# Antibody Fv design against sigma 54 modulation protein / S30EA ribosomal protein

The target was the sigma 54 modulation protein / S30EA ribosomal protein from Flavobacteriales, possibly a single domain of it.

Target sequence: MEILINTDHNVESSEEMIAYYKSEIQDDFERFNEHLTRIEVKISDENGEKFSERDKKCVMEARLKGMQPFVVTSHEDTVKKAVKDASNKLKKSLDSTMGRLSDH

Starting Fv, numbered sequentially along each chain: VH: QVQLQQSGAELARPGASVKLSCKASGYTYILYKMSWVKQRTGQGLEWIGENLFFDGYAYHNEKFRGKATLTADKSSSTAYVQLSSLTSEDSAVYFCARTRRSIREVYWGQGTLVTVSA VL: DVLMTQTPLSLPVSLGDQASISCRSSQSLSFSNGDADLEWYLQKPGQSPKLLIYKASNRYSGVPDRFSGSGSGTDFTLKISRVEAEDLGVYYCFQTIELQYTFGGGTKLEIK

Structure prediction before any mutation:
Amino acid sequence: MEILINTDHNVESSEEMIAYYKSEIQDDFERFNEHLTRIEVKISDENGEKFSERDKKCVMEARLKGMQPFVVTSHEDTVKKAVKDASNKLKKSLDSTMGRLSDH
Amino acid sequence: QVQLQQSGAELARPGASVKLSCKASGYTYILYKMSWVKQRTGQGLEWIGENLFFDGYAYHNEKFRGKATLTADKSSSTAYVQLSSLTSEDSAVYFCARTRRSIREVYWGQGTLVTVSA
Amino acid sequence: DVLMTQTPLSLPVSLGDQASISCRSSQSLSFSNGDADLEWYLQKPGQSPKLLIYKASNRYSGVPDRFSGSGSGTDFTLKISRVEAEDLGVYYCFQTIELQYTFGGGTKLEIK
Repeated sequence: MEILINTDHNVESSEEMIAYYKSEIQDDFERFNEHLTRIEVKISDENGEKFSERDKKCVMEARLKGMQPFVVTSHEDTVKKAVKDASNKLKKSLDSTMGRLSDH
Repeated sequence: QVQLQQSGAELARPGASVKLSCKASGYTYILYKMSWVKQRTGQGLEWIGENLFFDGYAYHNEKFRGKATLTADKSSSTAYVQLSSLTSEDSAVYFCARTRRSIREVYWGQGTLVTVSA
Repeated sequence: DVLMTQTPLSLPVSLGDQASISCRSSQSLSFSNGDADLEWYLQKPGQSPKLLIYKASNRYSGVPDRFSGSGSGTDFTLKISRVEAEDLGVYYCFQTIELQYTFGGGTKLEIK
């Protein structure tokens, strides 16, 4: 599968940080690799108005072979936590879908 | 079983450089990482950073920026840390640890002693 | 950086005693699902560190059940129900929630 990571201009990122996130995401989704074509990650900072300290947003989309994509959203106080939370939500959705496919 | 083989003890003078190695026995899957940890005599553990076998990058702890340079060679399953401009503060044991936390794998090398003396 | 504070720095015990070691972080190590990215290590004299506990409360493979981890958010505890001679050494907590990863300062478990 391919991993695409995009950050908006409000999110400071480096090649090392992007590489770290790619490595972590590849590891997290390795067991789904035969079903996935790509994972797209969009990281943004919802700065300005603070209703909470969870202003880092991660939108993560899994594209499957022959199926509609899954999209999850996470809000956390740091980018790393937002990416991890989104990954956990997405894996939960994929596990549920893989269980339904096995039943068929 | 995976064994991590670290290079032998180093005795160096101030201002010199040394390059330490950590070799994993057998095949190294590209999703493994190699962490490096420093421990001065009688002191605690400090995380230096990680080599990423996936795409050849490394992540460096900012405290070690310019002091430690992490590299890896996938074909030999070997990770390296180069310590530059040595001072007495660099005298320590340096451990490697091969990690893949998604499957709860954490294996440590025995450590390499670096002694910097005038 | 996430600051990790361990107490006590030294914990003298008699064999068979219960021991309790505290780790406090400067920010939450917990996710919304309740998991926490906190590990406990034991380093015996002259040895490399060994993983005891991952995700705050899960024993690593081969770790005796007299070791238990608990806590969430910023406060975590490692307990040893009956200390044995092989348990002596320095215990470290370690966070992997944020780069750059950080260890606690260590707690030395030693005989009175």

No experiments stand behind these structures and binding outcomes; all were computed predictions.

## The target's charged side chains

Light-chain p.Asp37Phe was predicted to weaken binding greatly. In CDR-L1, Asp37 had formed a salt bridge with target Lys84, and the variant could not be placed reliably on the target. A bulky, uncharged ring probably suited this spot less well than a small carboxylate. The starting design remained the baseline.

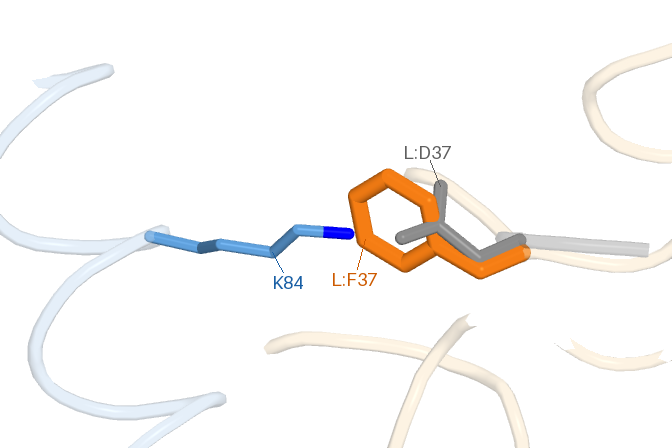
Light-chain p.Asp37Phe overlaid on the baseline pose near target Lys84, with the old side chain gray, the new one orange and the target blue. In every panel, a dashed line is a polar contact in that particular model; the discussion ignores those that don't recur across predictions.

Given heavy-chain p.Lys33His + light-chain p.Glu98Leu + light-chain p.Tyr101Val, the variant was expected to fall far short of the baseline. Heavy-chain Lys33 had rested against target Tyr20 and paired with target Glu24. In CDR-L3, Glu98 had hydrogen-bonded to target Thr78, and light-chain Tyr101 to target Tyr20 and Lys80. No dependable complex emerged, and the loss could not be assigned to one swap.

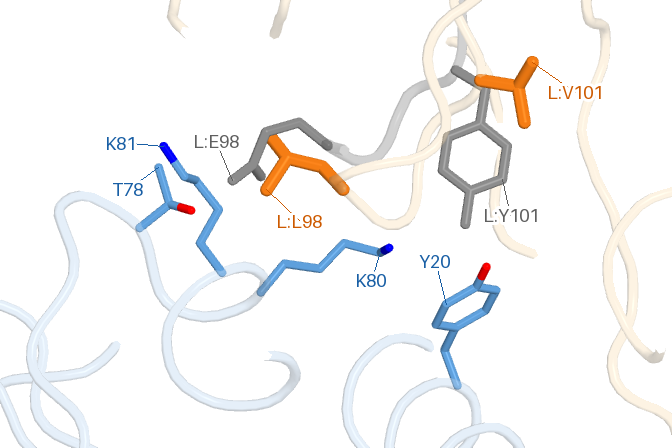
Light-chain p.Glu98Leu + p.Tyr101Val overlaid on the baseline pose, with target Tyr20, Thr78, Lys80 and Lys81.

For heavy-chain p.Lys33Arg + heavy-chain p.Arg100Met + light-chain p.Phe31Leu, the predicted verdict was a severely impaired binder. Arginine preserved the charge facing target Glu24, but methionine could not keep the salt bridge from heavy-chain Arg100 to target Asp27. Leucine replaced a ring that had lain against target Lys81 and Lys84. With the variant's placement uncertain, any of these changes could have been responsible.

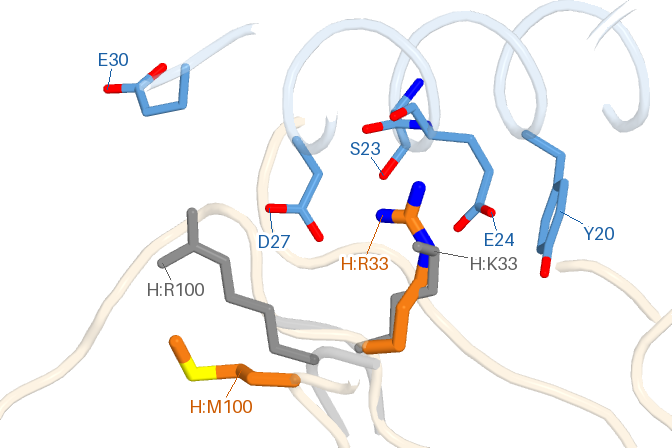
Heavy-chain p.Lys33Arg + p.Arg100Met overlaid on the baseline pose, with target Tyr20, Ser23, Glu24, Asp27 and Glu30.

## The helix facing the heavy chain and the patch around target Thr78

Heavy-chain p.Phe54Val weakened predicted binding. From CDR-H2, Phe54 had covered target Lys22, Ser23 and Gln26, whereas the valine variant had no reliable binding mode. Valine branches close to the backbone, a shape that may have fitted this loop poorly.

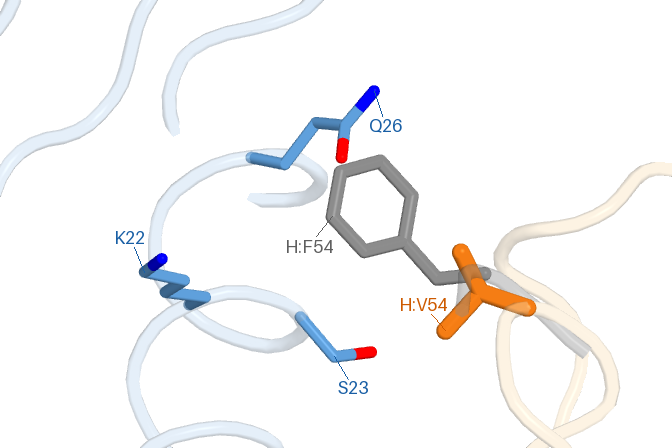
Heavy-chain p.Phe54Val, with target Lys22, Ser23 and Gln26.

With heavy-chain p.Phe54Leu + light-chain p.Ile97Tyr, the variant was expected to roughly equal the baseline. Leucine reached the same target residues as phenylalanine, suggesting that an aromatic ring was unnecessary there. The new tyrosine lay against target Lys81, as isoleucine had, although neighboring light-chain Glu98 lost its hold on target Thr78. Neither swap was kept.

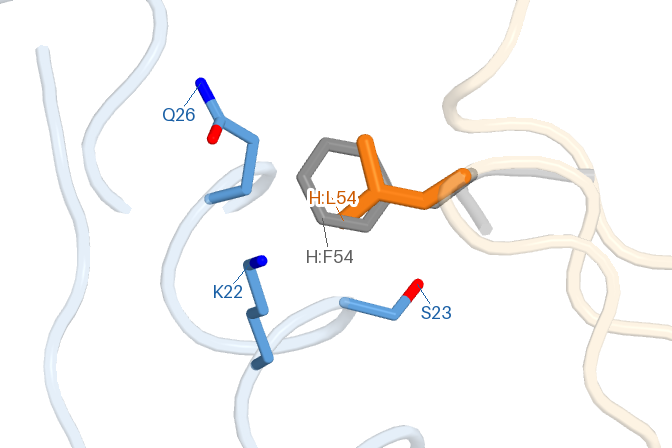
Heavy-chain p.Phe54Leu, with target Lys22, Ser23 and Gln26.

The computed verdict on heavy-chain p.Arg100Phe + light-chain p.Glu98Gln was a much poorer binder. No trustworthy pose was found. Glutamine could in principle still hydrogen-bond to target Thr78, but phenylalanine could not form a salt bridge with target Asp27. That made the lost arginine the likelier cause, though it was not tested alone.

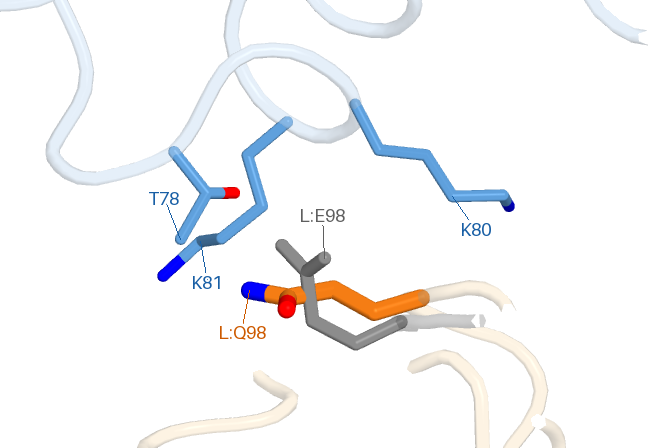
Light-chain p.Glu98Gln overlaid on the baseline pose, with target Thr78, Lys80 and Lys81.

Heavy-chain p.Leu31Ser + light-chain p.Phe31Tyr + light-chain p.Tyr101Gly left predicted binding about unchanged. Serine stayed against target Gln26 and Asp27 but no longer reached target Glu30, against which heavy-chain Tyr29 now settled. Light-chain Tyr31 retained the ring contacts with target Lys81 and Lys84. Glycine gave up the hydrogen bonds to target Tyr20 and Lys80, and light-chain Glu98 released target Thr78. New hydrogen bonds from heavy-chain Tyr57 to target Glu15 and from the heavy-chain Ser102 backbone to target Asp27 may have compensated. The baseline stood.

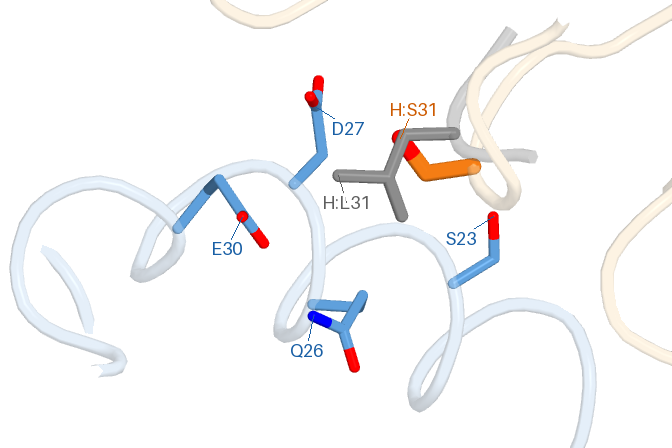
Heavy-chain p.Leu31Ser, with target Ser23, Gln26, Asp27 and Glu30.

Given heavy-chain p.Leu31Lys + light-chain p.Ser32Lys, the variant was expected to bind about as well as the baseline. Heavy-chain Lys31 traded leucine's packing for a salt bridge with target Glu30, which lost its hydrogen bond from heavy-chain Tyr29. Light-chain Lys32 bonded to the backbone of target His75, where serine had bonded to target Asp85. These exchanges appeared to balance, and neither swap was carried forward.

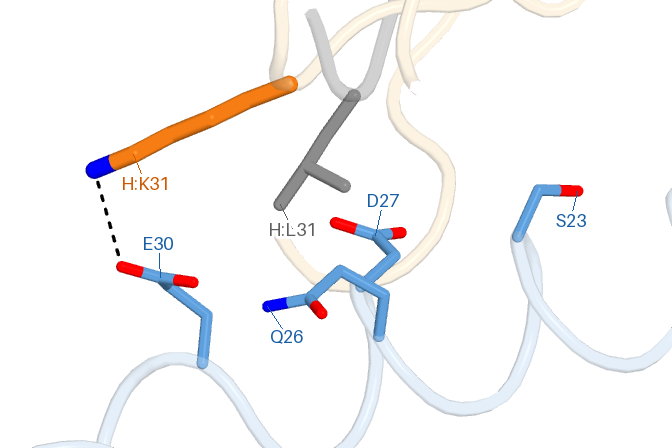
Heavy-chain p.Leu31Lys, with target Ser23, Gln26, Asp27 and Glu30.

## The light-chain loops and the interface rim

For light-chain p.Tyr101Phe, the predicted verdict was an improved binder. Removing the hydroxyl ended the hydrogen bonds to target Tyr20 and Lys80, and the ring instead nestled against target Tyr20. The backbone of heavy-chain His60 also gained a hydrogen bond to target Glu16. In this setting, the new contacts may have outweighed the old. The variant became the baseline.

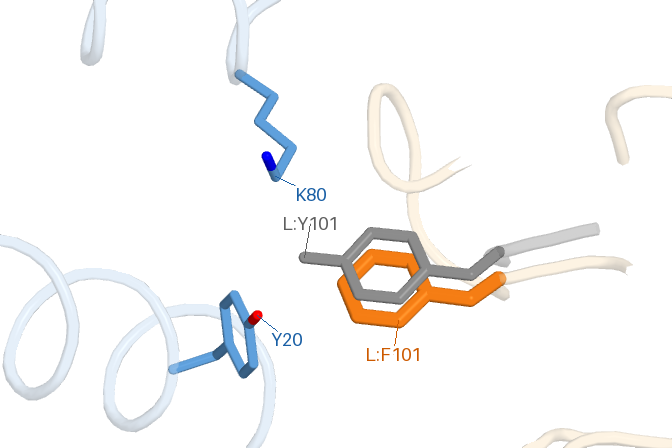
Light-chain p.Tyr101Phe, with target Tyr20 and Lys80.

Heavy-chain p.Ala58Lys + light-chain p.Asp37Trp + light-chain p.Ile97Trp sharply weakened predicted binding. Heavy-chain Ala58 had only grazed target Glu16, light-chain Ile97 had leaned on target Lys81, and light-chain Asp37 had no persistent contact in this baseline. Since little direct contact was at stake, crowding by the larger side chains was plausible, but no reliable complex was available to confirm it.

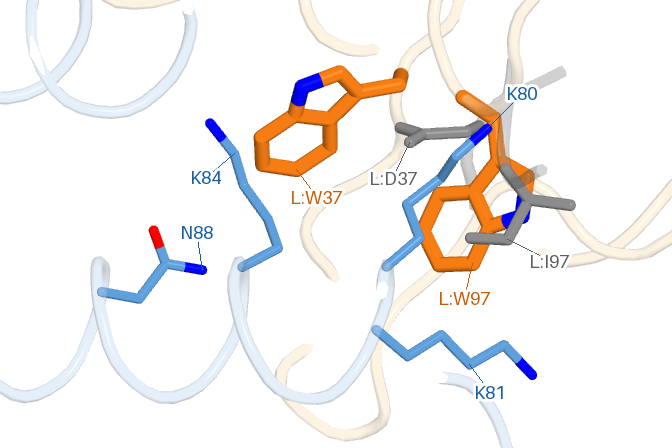
Light-chain p.Ile97Trp + p.Asp37Trp, with target Lys80, Lys81, Lys84 and Asn88.

With heavy-chain p.Leu31Ile + heavy-chain p.Ser102Gly + light-chain p.Asn33Asp, the variant was expected to trail far behind the baseline. Heavy-chain Leu31 had met target Gln26 and Glu30, heavy-chain Ser102 had hydrogen-bonded to target Asp27, and light-chain Asn33 had just brushed target Asn88. Glycine removed a hydroxyl and may have loosened CDR-H3, but the pose was unresolved and no single cause could be isolated.

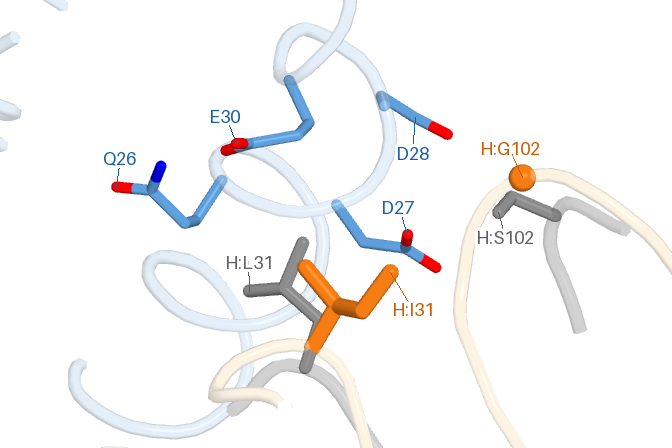
Heavy-chain p.Leu31Ile + p.Ser102Gly overlaid on the baseline pose, with target Gln26, Asp27, Asp28 and Glu30.

Light-chain p.Ser32Lys, on its own, was computed to give an impaired binder. In this baseline the serine hydrogen-bonded to target Glu76, whereas lysine ended up near target Lys89. A lost bond and charge repulsion probably both counted. The same lysine had found a backbone partner in the earlier paired variant, so its effect seemed to depend on context. Serine stayed.

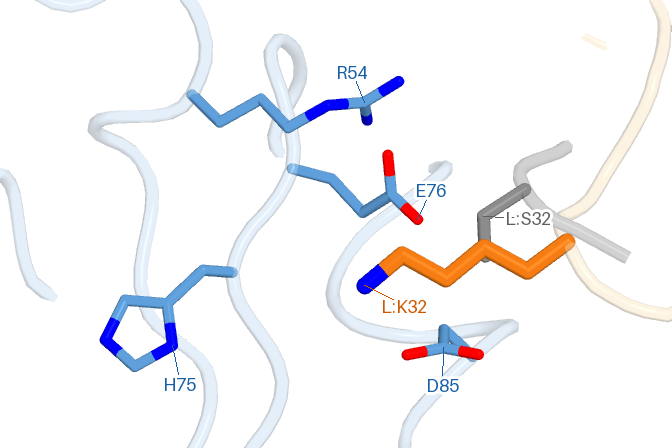
Light-chain p.Ser32Lys, with target Arg54, His75, Glu76 and Asp85.

## Around target Tyr20 and Lys80

Heavy-chain p.Lys33Met + light-chain p.Phe31Tyr greatly strengthened predicted binding. Methionine gave up the salt bridge with target Glu24 and lay across target Tyr20, Ser23 and Glu24, suggesting that a flexible nonpolar chain suited this helix face. The tyrosine kept target Lys81 and Lys84 and also reached target Glu76.

Nearby, heavy-chain Tyr32 gained packing against target Gln26 and Asp27 and a hydrogen bond to target Glu30. Heavy-chain Leu31 lost touch with target Glu30, and heavy-chain Ser102 lost its bond to target Asp27. Neither swap could take sole credit, and both entered the baseline.

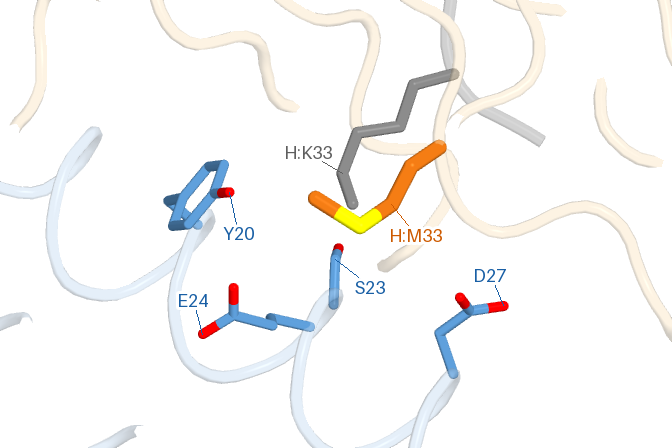
Heavy-chain p.Lys33Met, with target Tyr20, Ser23, Glu24 and Asp27.

Given heavy-chain p.Asp55Glu + light-chain p.Ser30Phe, the variant was expected to bind far less well than the baseline. The longer glutamate reached target Ala19 and Lys22, where aspartate had made no lasting contact. However, light-chain Phe30 lost serine's backbone hydrogen bond to target Lys81 and offered nothing steady in return. Heavy-chain Phe54 also left target Lys22, and heavy-chain His60 lost its bonds to target Glu16. The losses apparently dominated, and the pair was dropped.

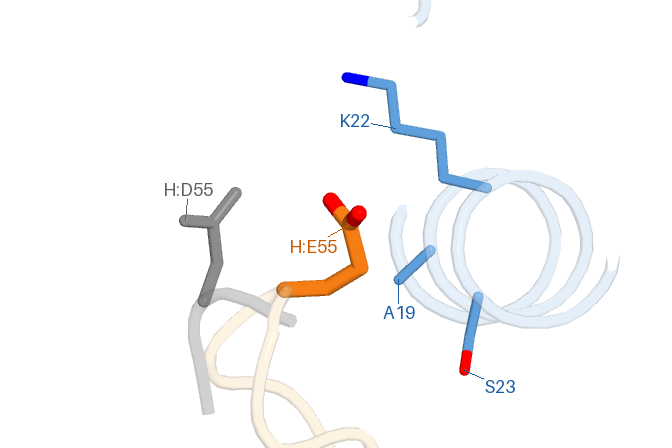
Heavy-chain p.Asp55Glu, with target Ala19, Lys22 and Ser23.

For heavy-chain p.Met33Lys + heavy-chain p.Ser102Ala + light-chain p.Phe101Glu, the predicted verdict was a greatly impaired binder. Lysine recovered the salt bridge with target Glu24 but did not keep methionine's contact with target Tyr20. Alanine lacked serine's hydrogen bond, by then directed to target Asp28. Glutamate only skimmed target Tyr20 and Lys80, against which the ring had sat. Heavy-chain contacts with target Glu16 and Met17 were also lost, although the light-chain Glu98 backbone gained a bond to target Lys80. Thinner packing around target Tyr20 may have contributed to the decline.

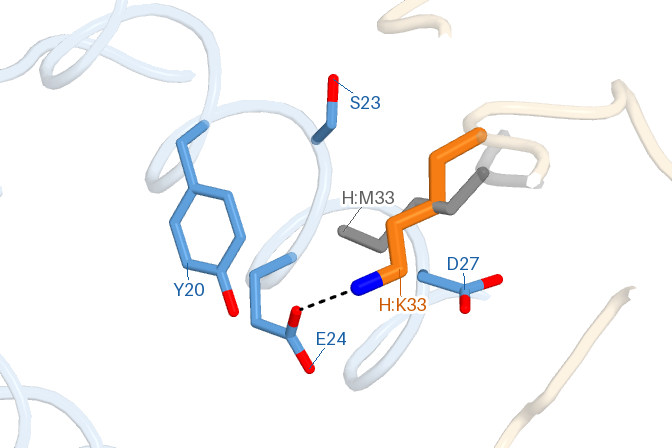
Heavy-chain p.Met33Lys, with target Tyr20, Ser23, Glu24 and Asp27.

Heavy-chain p.Phe54His + heavy-chain p.Asp55Glu + light-chain p.Phe101Tyr strengthened predicted binding. Histidine made no stable contact where phenylalanine had met target Lys22 and Ser23, but glutamate again reached target Ala19 and Lys22. The restored tyrosine now both lay against and hydrogen-bonded to target Tyr20 and Lys80. Heavy-chain Glu50 gained contact with target Tyr20, and heavy-chain Tyr57 with target Glu16. Because removing this tyrosine's hydroxyl had helped earlier, and the glutamate had appeared in a losing pair, the benefit probably depended on the combination. All three swaps were carried forward.

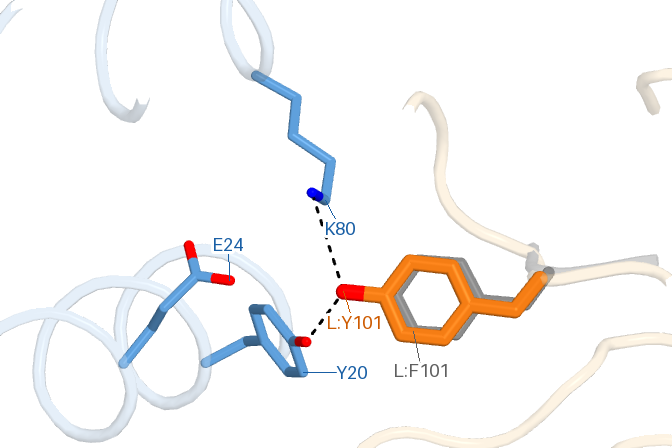
Light-chain p.Phe101Tyr, with target Tyr20, Glu24 and Lys80.

With light-chain p.Glu98Leu, the variant was expected to fall far below the baseline. Glutamate had rested against target Thr78 and hydrogen-bonded to it, while leucine made only glancing contact with target Thr78 and Lys80. Light-chain Tyr31 also lost contact with target Asp85. An acidic hydrogen-bond acceptor probably suited this lysine-rich patch better than a hydrocarbon, and glutamate was retained.

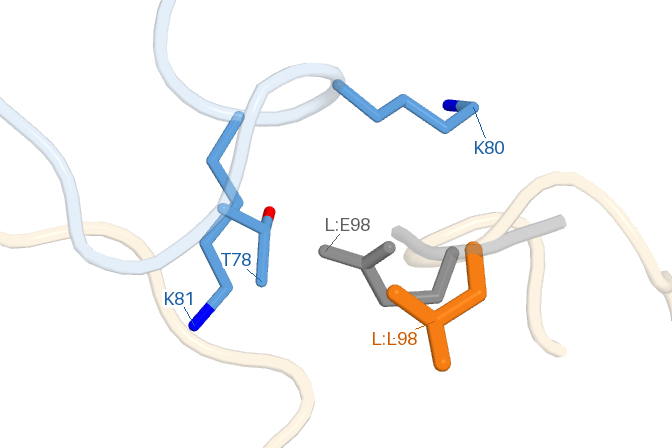
Light-chain p.Glu98Leu, with target Thr78, Lys80 and Lys81.

## The whole interface

The best design carried heavy-chain p.Lys33Met + p.Phe54His + p.Asp55Glu and light-chain p.Phe31Tyr. It was predicted to bind far better than the starting Fv, with a confidently modelled interface.

Final Fv: VH: QVQLQQSGAELARPGASVKLSCKASGYTYILYMMSWVKQRTGQGLEWIGENLFHEGYAYHNEKFRGKATLTADKSSSTAYVQLSSLTSEDSAVYFCARTRRSIREVYWGQGTLVTVSA VL: DVLMTQTPLSLPVSLGDQASISCRSSQSLSYSNGDADLEWYLQKPGQSPKLLIYKASNRYSGVPDRFSGSGSGTDFTLKISRVEAEDLGVYYCFQTIELQYTFGGGTKLEIK

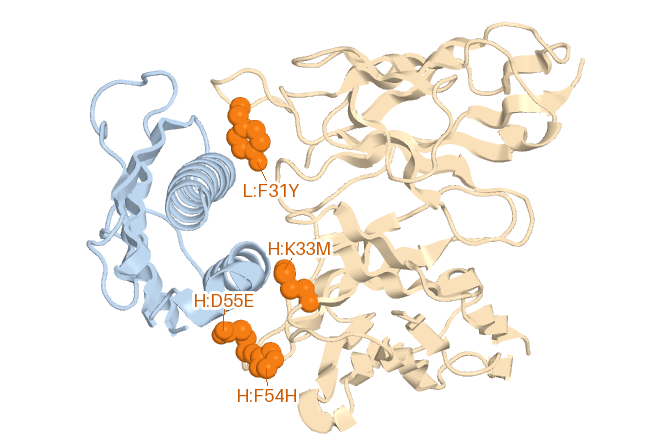
The final complex, with the target pale blue, the binder pale orange and side chains that differ from the start as orange spheres.

The predictions favored surrounding target Tyr20 with nonpolar and aromatic side chains: heavy-chain Met33, Leu52 and Tyr59, and light-chain Leu99 with tyrosine or phenylalanine at position 101, depending on context. They also favored light-chain Tyr31 lying along target Lys81 and Lys84. Polar partners ringed this packing, with heavy-chain Arg98 and Arg100 facing target Asp27, heavy-chain His60 and Arg65 facing target Glu16, light-chain Glu98 at target Thr78, and small serines at light-chain positions 30 and 32.

Single swaps argued against phenylalanine at light-chain 37, lysine at light-chain 32, leucine at light-chain 98 and valine at heavy-chain 54. Combined swaps suggested, less directly, keeping heavy-chain Arg100 and Ser102, and avoiding bulk at light-chain 30 or an acid at light-chain 101. Overall, the predictions favored closer packing around target Tyr20 with the charged and hydrogen-bonding partners at target Glu16, Asp27 and Thr78 left in place.